# A nanobody against ribosome-binding factor A

The target is bacterial ribosome-binding factor A: MKRQRLDKIDRLIQRELARIVREDLKDPRLGFVTITRVETTADLNYAKVHVGCIGDRHQAKQSLLALESAKRFLRGELGEAVDLRHTPELQFVEDRSAEKAIAVTHLIDEVVKERPGE

The starting nanobody, numbered sequentially along its chain: QVQLQQSGGGLVQAGGSLRLSCAASGRTSSIERVGWFRQAPGKEREFVGGIMLSIGSTTYADSVRGRFTISRDDAKATVYLQMNSLKPEDTAVYYCATDRLIERGGRTVPVLIWGQGTQVTVSS

Predicted complex (target, then binder):
């Protein structure tokens, strides 16, 4: 698969997973998280999902546990949301470099485009 | 848009209690999570606790667990932070926040929407 198409697939998955996690995952362990990057294999078998967590170390661990225990649910929701030949299995990894970036994002939110219908 | 208006706070002696309020206005139906954060002078902002509104679940930072309680009044679109057994170390500006998704550069990213902040001062 061409790199440009794989990059588009990564952005599609990132967008849809961000929505699904925020709106559909009802797990009390889940805190404020952002999906910072998705890396999908060319055969669409696996997607590595990089997750930034806001909060202390305990909250971050709880958020990752919530995501890991919901892998099948999230994959199912993703499969309904995206038009791909195969829906990849999800592998969540923490993006610890994003913690500070997430904390700063609120200071520059007025320069970003709001999503319609939110 | 969603806006968060904070109220409560003030000066209290150690061992005392305060209740902070975070009232949402605008498109409040899109709010799923509300978090409380605090920032003491010269320190980084830290997470205090949060609530997931659809199921009412709460979580807390270790430093406040057992002393602080988050609750809500859905009719008023308001979330509360009840702070008991206050210590001088709890002195900070407290902020409530929620998230929303935005599009930026072909990516969907969360941004936090913050209340204006409320001073809490705990004297020894």

All structures and effects on binding described here are computed predictions, not measurements.

## The CDR loops and the target's basic residues

The first step, S30A+L101R, gives a large predicted loss against the starting design, which remains the parent until a variant improves on it. In the parent, the binder's Ser30 makes a backbone hydrogen bond to target Arg22, and its Leu101 lies against target Arg19 and Arg22. The variant has no reliable pose. Placing an arginine among arginines may cause repulsion, though this step cannot separate the substitutions.

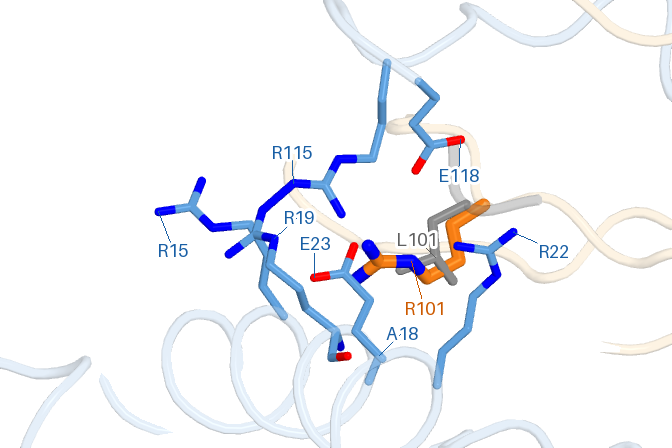
L101R laid onto the parent's pose near target Arg19 and Arg22, with the old side chain gray, the new one orange and target residues blue. The close-ups each come from a single predicted structure, whose polar contacts are dashed; the discussion ignores those that don't recur across predictions.

R27N+E103W is predicted to bind worse. The binder's Arg27 has no lasting partner and its Glu103 only grazes target Arg15, so these contacts do little to explain why the variant's placement becomes uncertain.

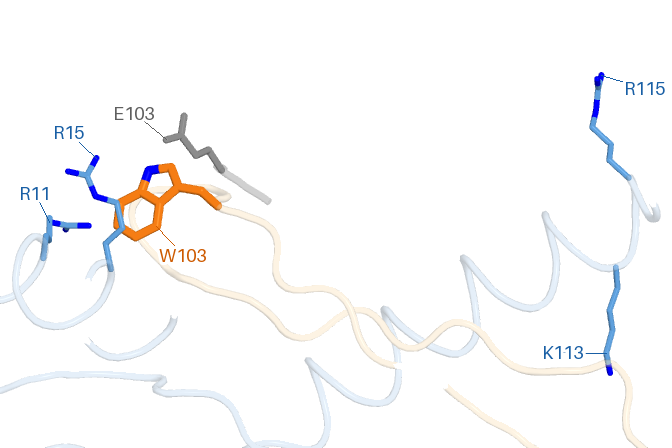
E103W with target Arg11 and Arg15.

With R33L+L101V, the predicted loss is large. The binder's Arg33 rests on target Phe32, despite sitting near the like charge of target Arg22. Leucine would remove that repulsion, yet no dependable complex emerges. Shortening the side chain at either position may cost packing.

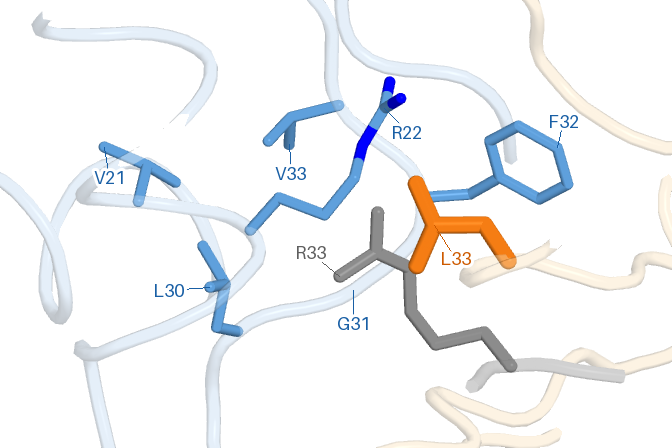
R33L among target Arg22, Leu30 and Phe32.

I55D brings a predicted loss. Ile55, in CDR2, lies against target Lys26 and Pro28, and the pose becomes doubtful without it. Aspartate could in principle pair with lysine, but this site seems to prefer nonpolar contact with the lysine's carbon chain and the proline ring.

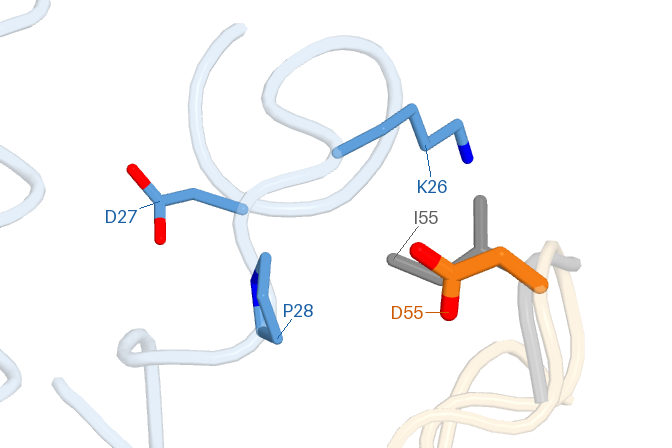
I55D laid onto the parent's pose beside target Lys26, Asp27 and Pro28.

R27N alone leaves predicted binding about the same. Neither side chain steadily engages the target, although the binder's Arg33 trades its charge clash with target Arg22 for a hydrogen bond to that residue's backbone. This points to E103W as the likely cause of the second step's loss.

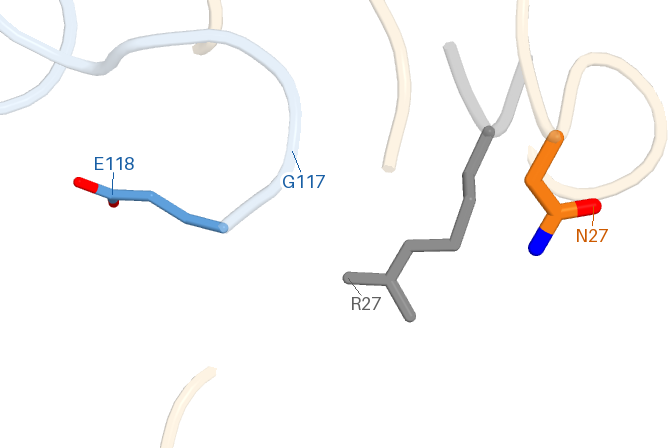
R27N with target Gly117 and Glu118.

## CDR3 and its neighbours

A97N is predicted to bind far worse. Ala97, at the base of CDR3, lightly touches target Phe32, and the variant cannot be placed with confidence. A larger, polar amide may fit poorly beside the aromatic ring.

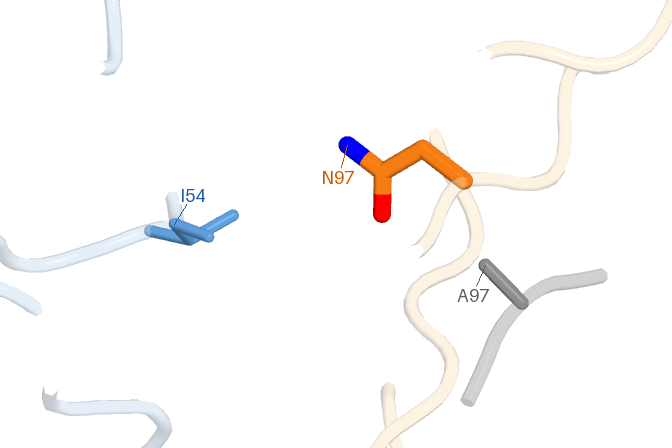
A97N near target Ile54.

On its own, L101R produces a large predicted loss. No reliable pose replaces the one in which leucine lies along target Arg19 and Arg22, plausibly because the added positive charge repels them. This substitution is enough to account for the first step, leaving the effect of S30A unknown.

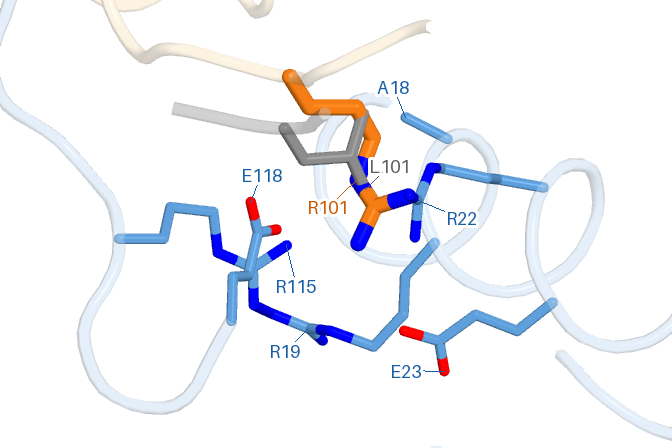
L101R overlaid on the parent's pose, with target Ala18, Arg19 and Arg22.

E32R+R100Y makes little predicted difference. The binder's Glu32 forms a salt bridge with target Lys26, whereas Arg32 forms one with target Glu23. Arg32 also approaches the positive charge of target Arg22, while the binder's Arg33 ceases to, so the exchanges may cancel. Binder position 100 only brushes target Arg22 with either side chain.

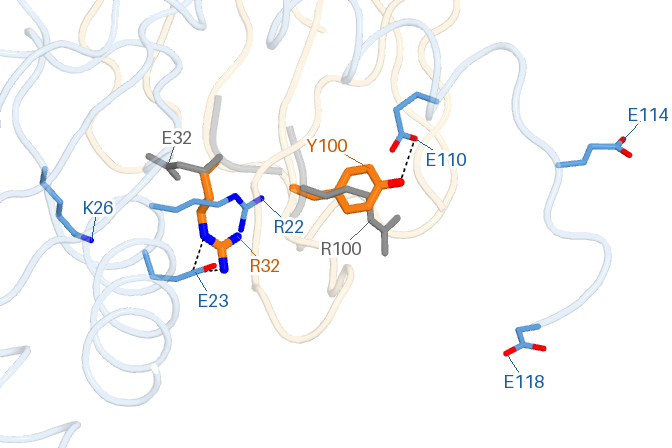
E32R+R100Y with target Arg22, Glu23 and Lys26.

For S54G+E103M, the prediction is a large loss, and the pose is uncertain. Glycine removes the side chain with which the binder's Ser54 touches and hydrogen-bonds to target Lys26, while methionine removes a negative charge near target Arg15. Either could be responsible.

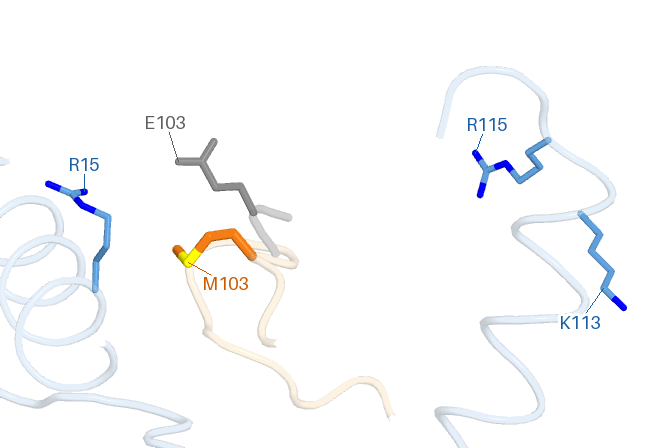
E103M near target Arg15, Lys113 and Arg115.

I55D+L101E is predicted to bind far worse, with no convincing placement. Both substitutions put carboxylates where nonpolar side chains lay against the target. The loss exceeds that of I55D alone, suggesting that even an opposite charge is a poor replacement for leucine's packing on target Arg19 and Arg22.

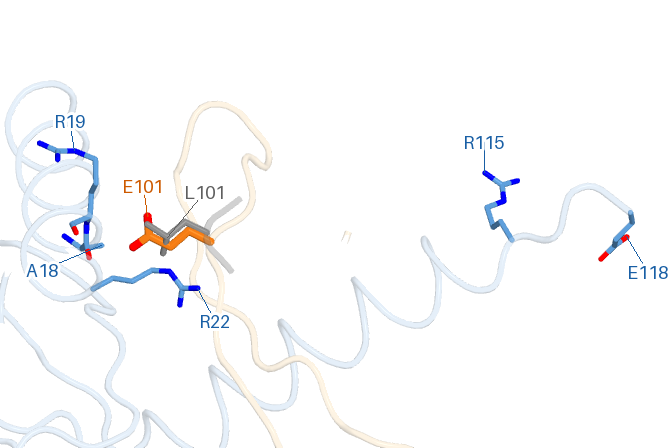
L101E beside target Ala18, Arg19 and Arg22.

R100L is roughly neutral in the prediction. The binder's glancing contact with target Arg22 disappears, and the pose shifts so that its Ile55 and Ser57 leave target Pro28. Those particular contacts appear dispensable.

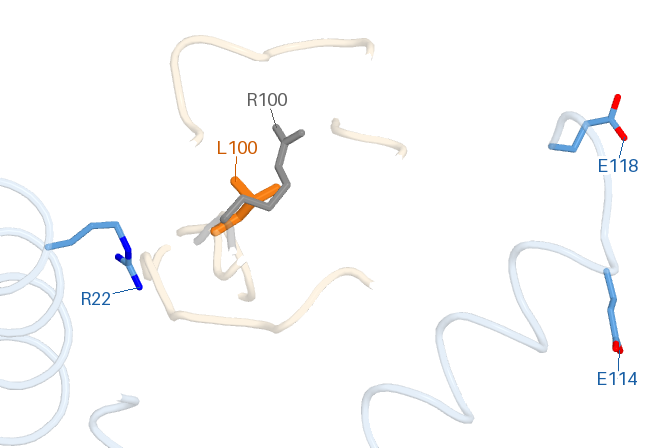
R100L with target Arg22, Glu114 and Glu118.

After L101P+E103D, predicted binding is again about level, and the starting design is still the parent. In a shifted pose, the binder's Pro101 gives up leucine's packing and merely skims target Thr34, while its Asp103 gains a salt bridge to target Arg11. Binder Thr108 adds a hydrogen bond to target Gln14 but leaves target Arg15. Binder Asp99 loses its backbone hydrogen bond to target Arg22, and binder Ile55 parts from target Pro28. The new polar contacts may offset these losses, so Leu101 is replaceable in at least this setting.

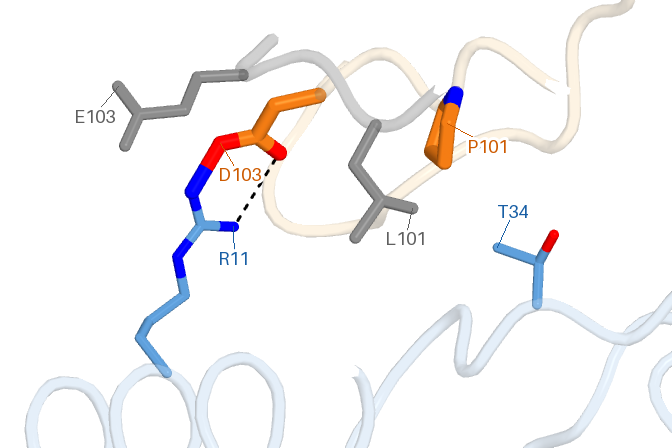
L101P+E103D near target Arg11 and Thr34, with the parent laid onto the new pose.

## The target surface from Arg22 to Thr34

E32H+I102M yields a predicted gain and becomes the parent. In place of glutamate's salt bridge to target Lys26, the binder's His32 hydrogen-bonds to target Arg22 and rests against both Arg22 and Glu23. The charge clash between binder Arg33 and target Arg22 also goes, although it did so in neutral steps too. Binder position 102 passes from a faint touch on target Lys113 to no stable contact. Histidine is thus the likelier contributor, perhaps because its mostly uncharged ring reaches this helix without the repulsion that arginine met, but neither substitution is tested alone.

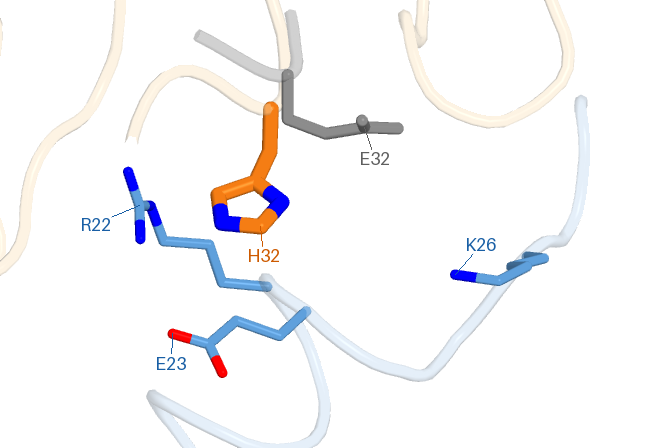
E32H with target Arg22, Glu23 and Lys26.

Made on this new parent, S57G+L112P leads to a large predicted loss and no trustworthy pose. The binder's Ser57 touches target Pro28, and its Leu112 nestles among target Phe32, Ile54, Ile102 and His106. Proline would reduce that largely hydrophobic contact and could distort the backbone, while glycine might loosen CDR2.

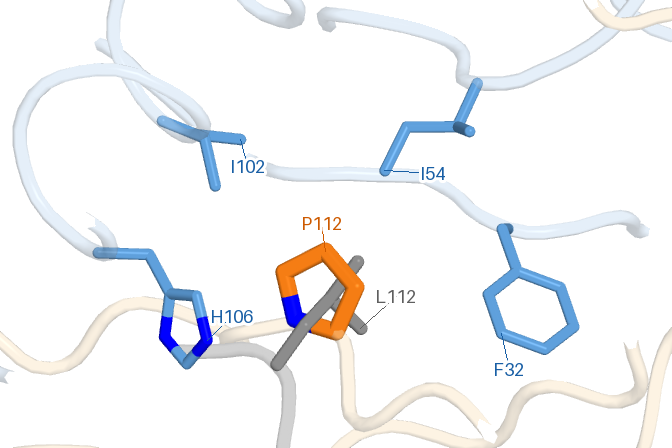
L112P among target Phe32, Ile54, Ile102 and His106.

G35N+M52Q is predicted to bind better, and both substitutions are carried forward. The binder's Asn35 settles against target Phe32, which glycine hardly reached, and its Gln52 lies on target Lys26, whereas methionine met target Leu30. As the pose shifts, binder Arg33 leaves target Phe32 and hydrogen-bonds to the backbone of target Leu25, Asp27 and Leu30. This network may outweigh the loss of binder His32's hydrogen bond to target Arg22 and binder Phe37's contact with target Ile54. The share of each substitution is unresolved.

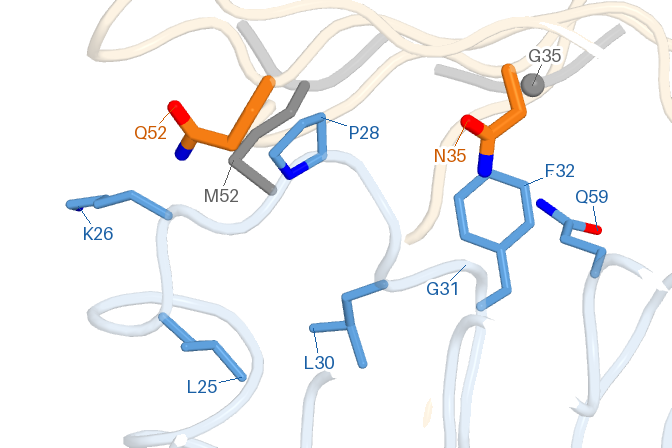
G35N+M52Q with target Lys26, Leu30 and Phe32.

Adding P110T to that parent gives a predicted gain, and it is kept. The binder's Pro110 simply rests on target Thr34. With another shift in pose, Thr110 lies against target Val33 and Thr34, hydrogen-bonds to the backbone of Val33 and makes a backbone hydrogen bond with Thr34. Threonine offers a hydroxyl and a backbone NH, both absent from proline, which probably suit the exposed edge of this strand.

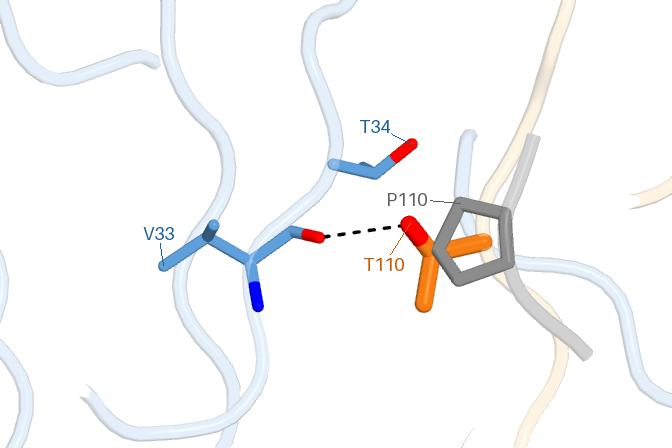
P110T beside target Val33 and Thr34.

## The interface as a whole

The best design carries E32H+G35N+M52Q+I102M+P110T, has a confidently modelled interface and is predicted to bind far better than the start.

Its sequence is: QVQLQQSGGGLVQAGGSLRLSCAASGRTSSIHRVNWFRQAPGKEREFVGGIQLSIGSTTYADSVRGRFTISRDDAKATVYLQMNSLKPEDTAVYYCATDRLMERGGRTVTVLIWGQGTQVTVSS

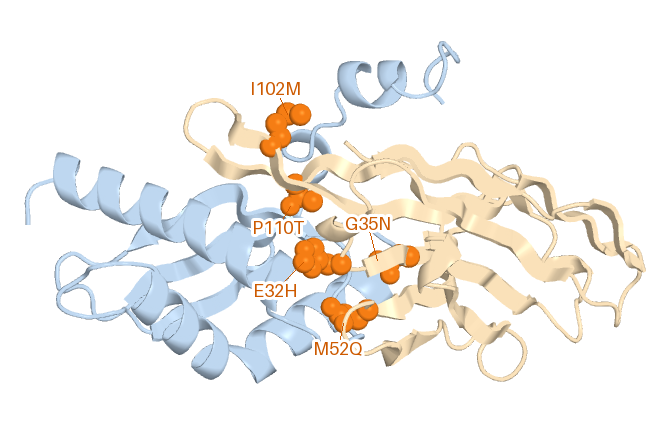
The final complex, with the target pale blue, the binder pale orange and side chains that differ from the start shown as orange spheres.

The predictions favor a binder that surrounds target Phe32 and hydrogen-bonds to the nearby target backbone. On the binder, Asn35, Phe37, a small Ala97, Asp99 and a hydrophobic Leu112 cover the ring. Arg33 bonds to the loop before it and Thr110 to the strand after it, so both positions call for hydrogen-bond donors.

Around target Arg22, the favored binder residues are an acidic Asp99 for the salt bridge, with His32 and a nonpolar Leu101 for packing. Target Lys26 is met by the binder's uncharged Gln52, Ser54 and Ile55. Binder positions 27 and 100 tolerate the replacements tried.

The predictions argue against arginine at binder position 101, aspartate at 55 and asparagine at 97. Less certainly, because they come from paired substitutions, they also disfavor glutamate at 101, bulky nonpolar residues at 103, glycine in CDR2 and proline at 112. Although this face of the target is rich in arginine and lysine, an added acid appears to be no substitute for close packing along those side chains.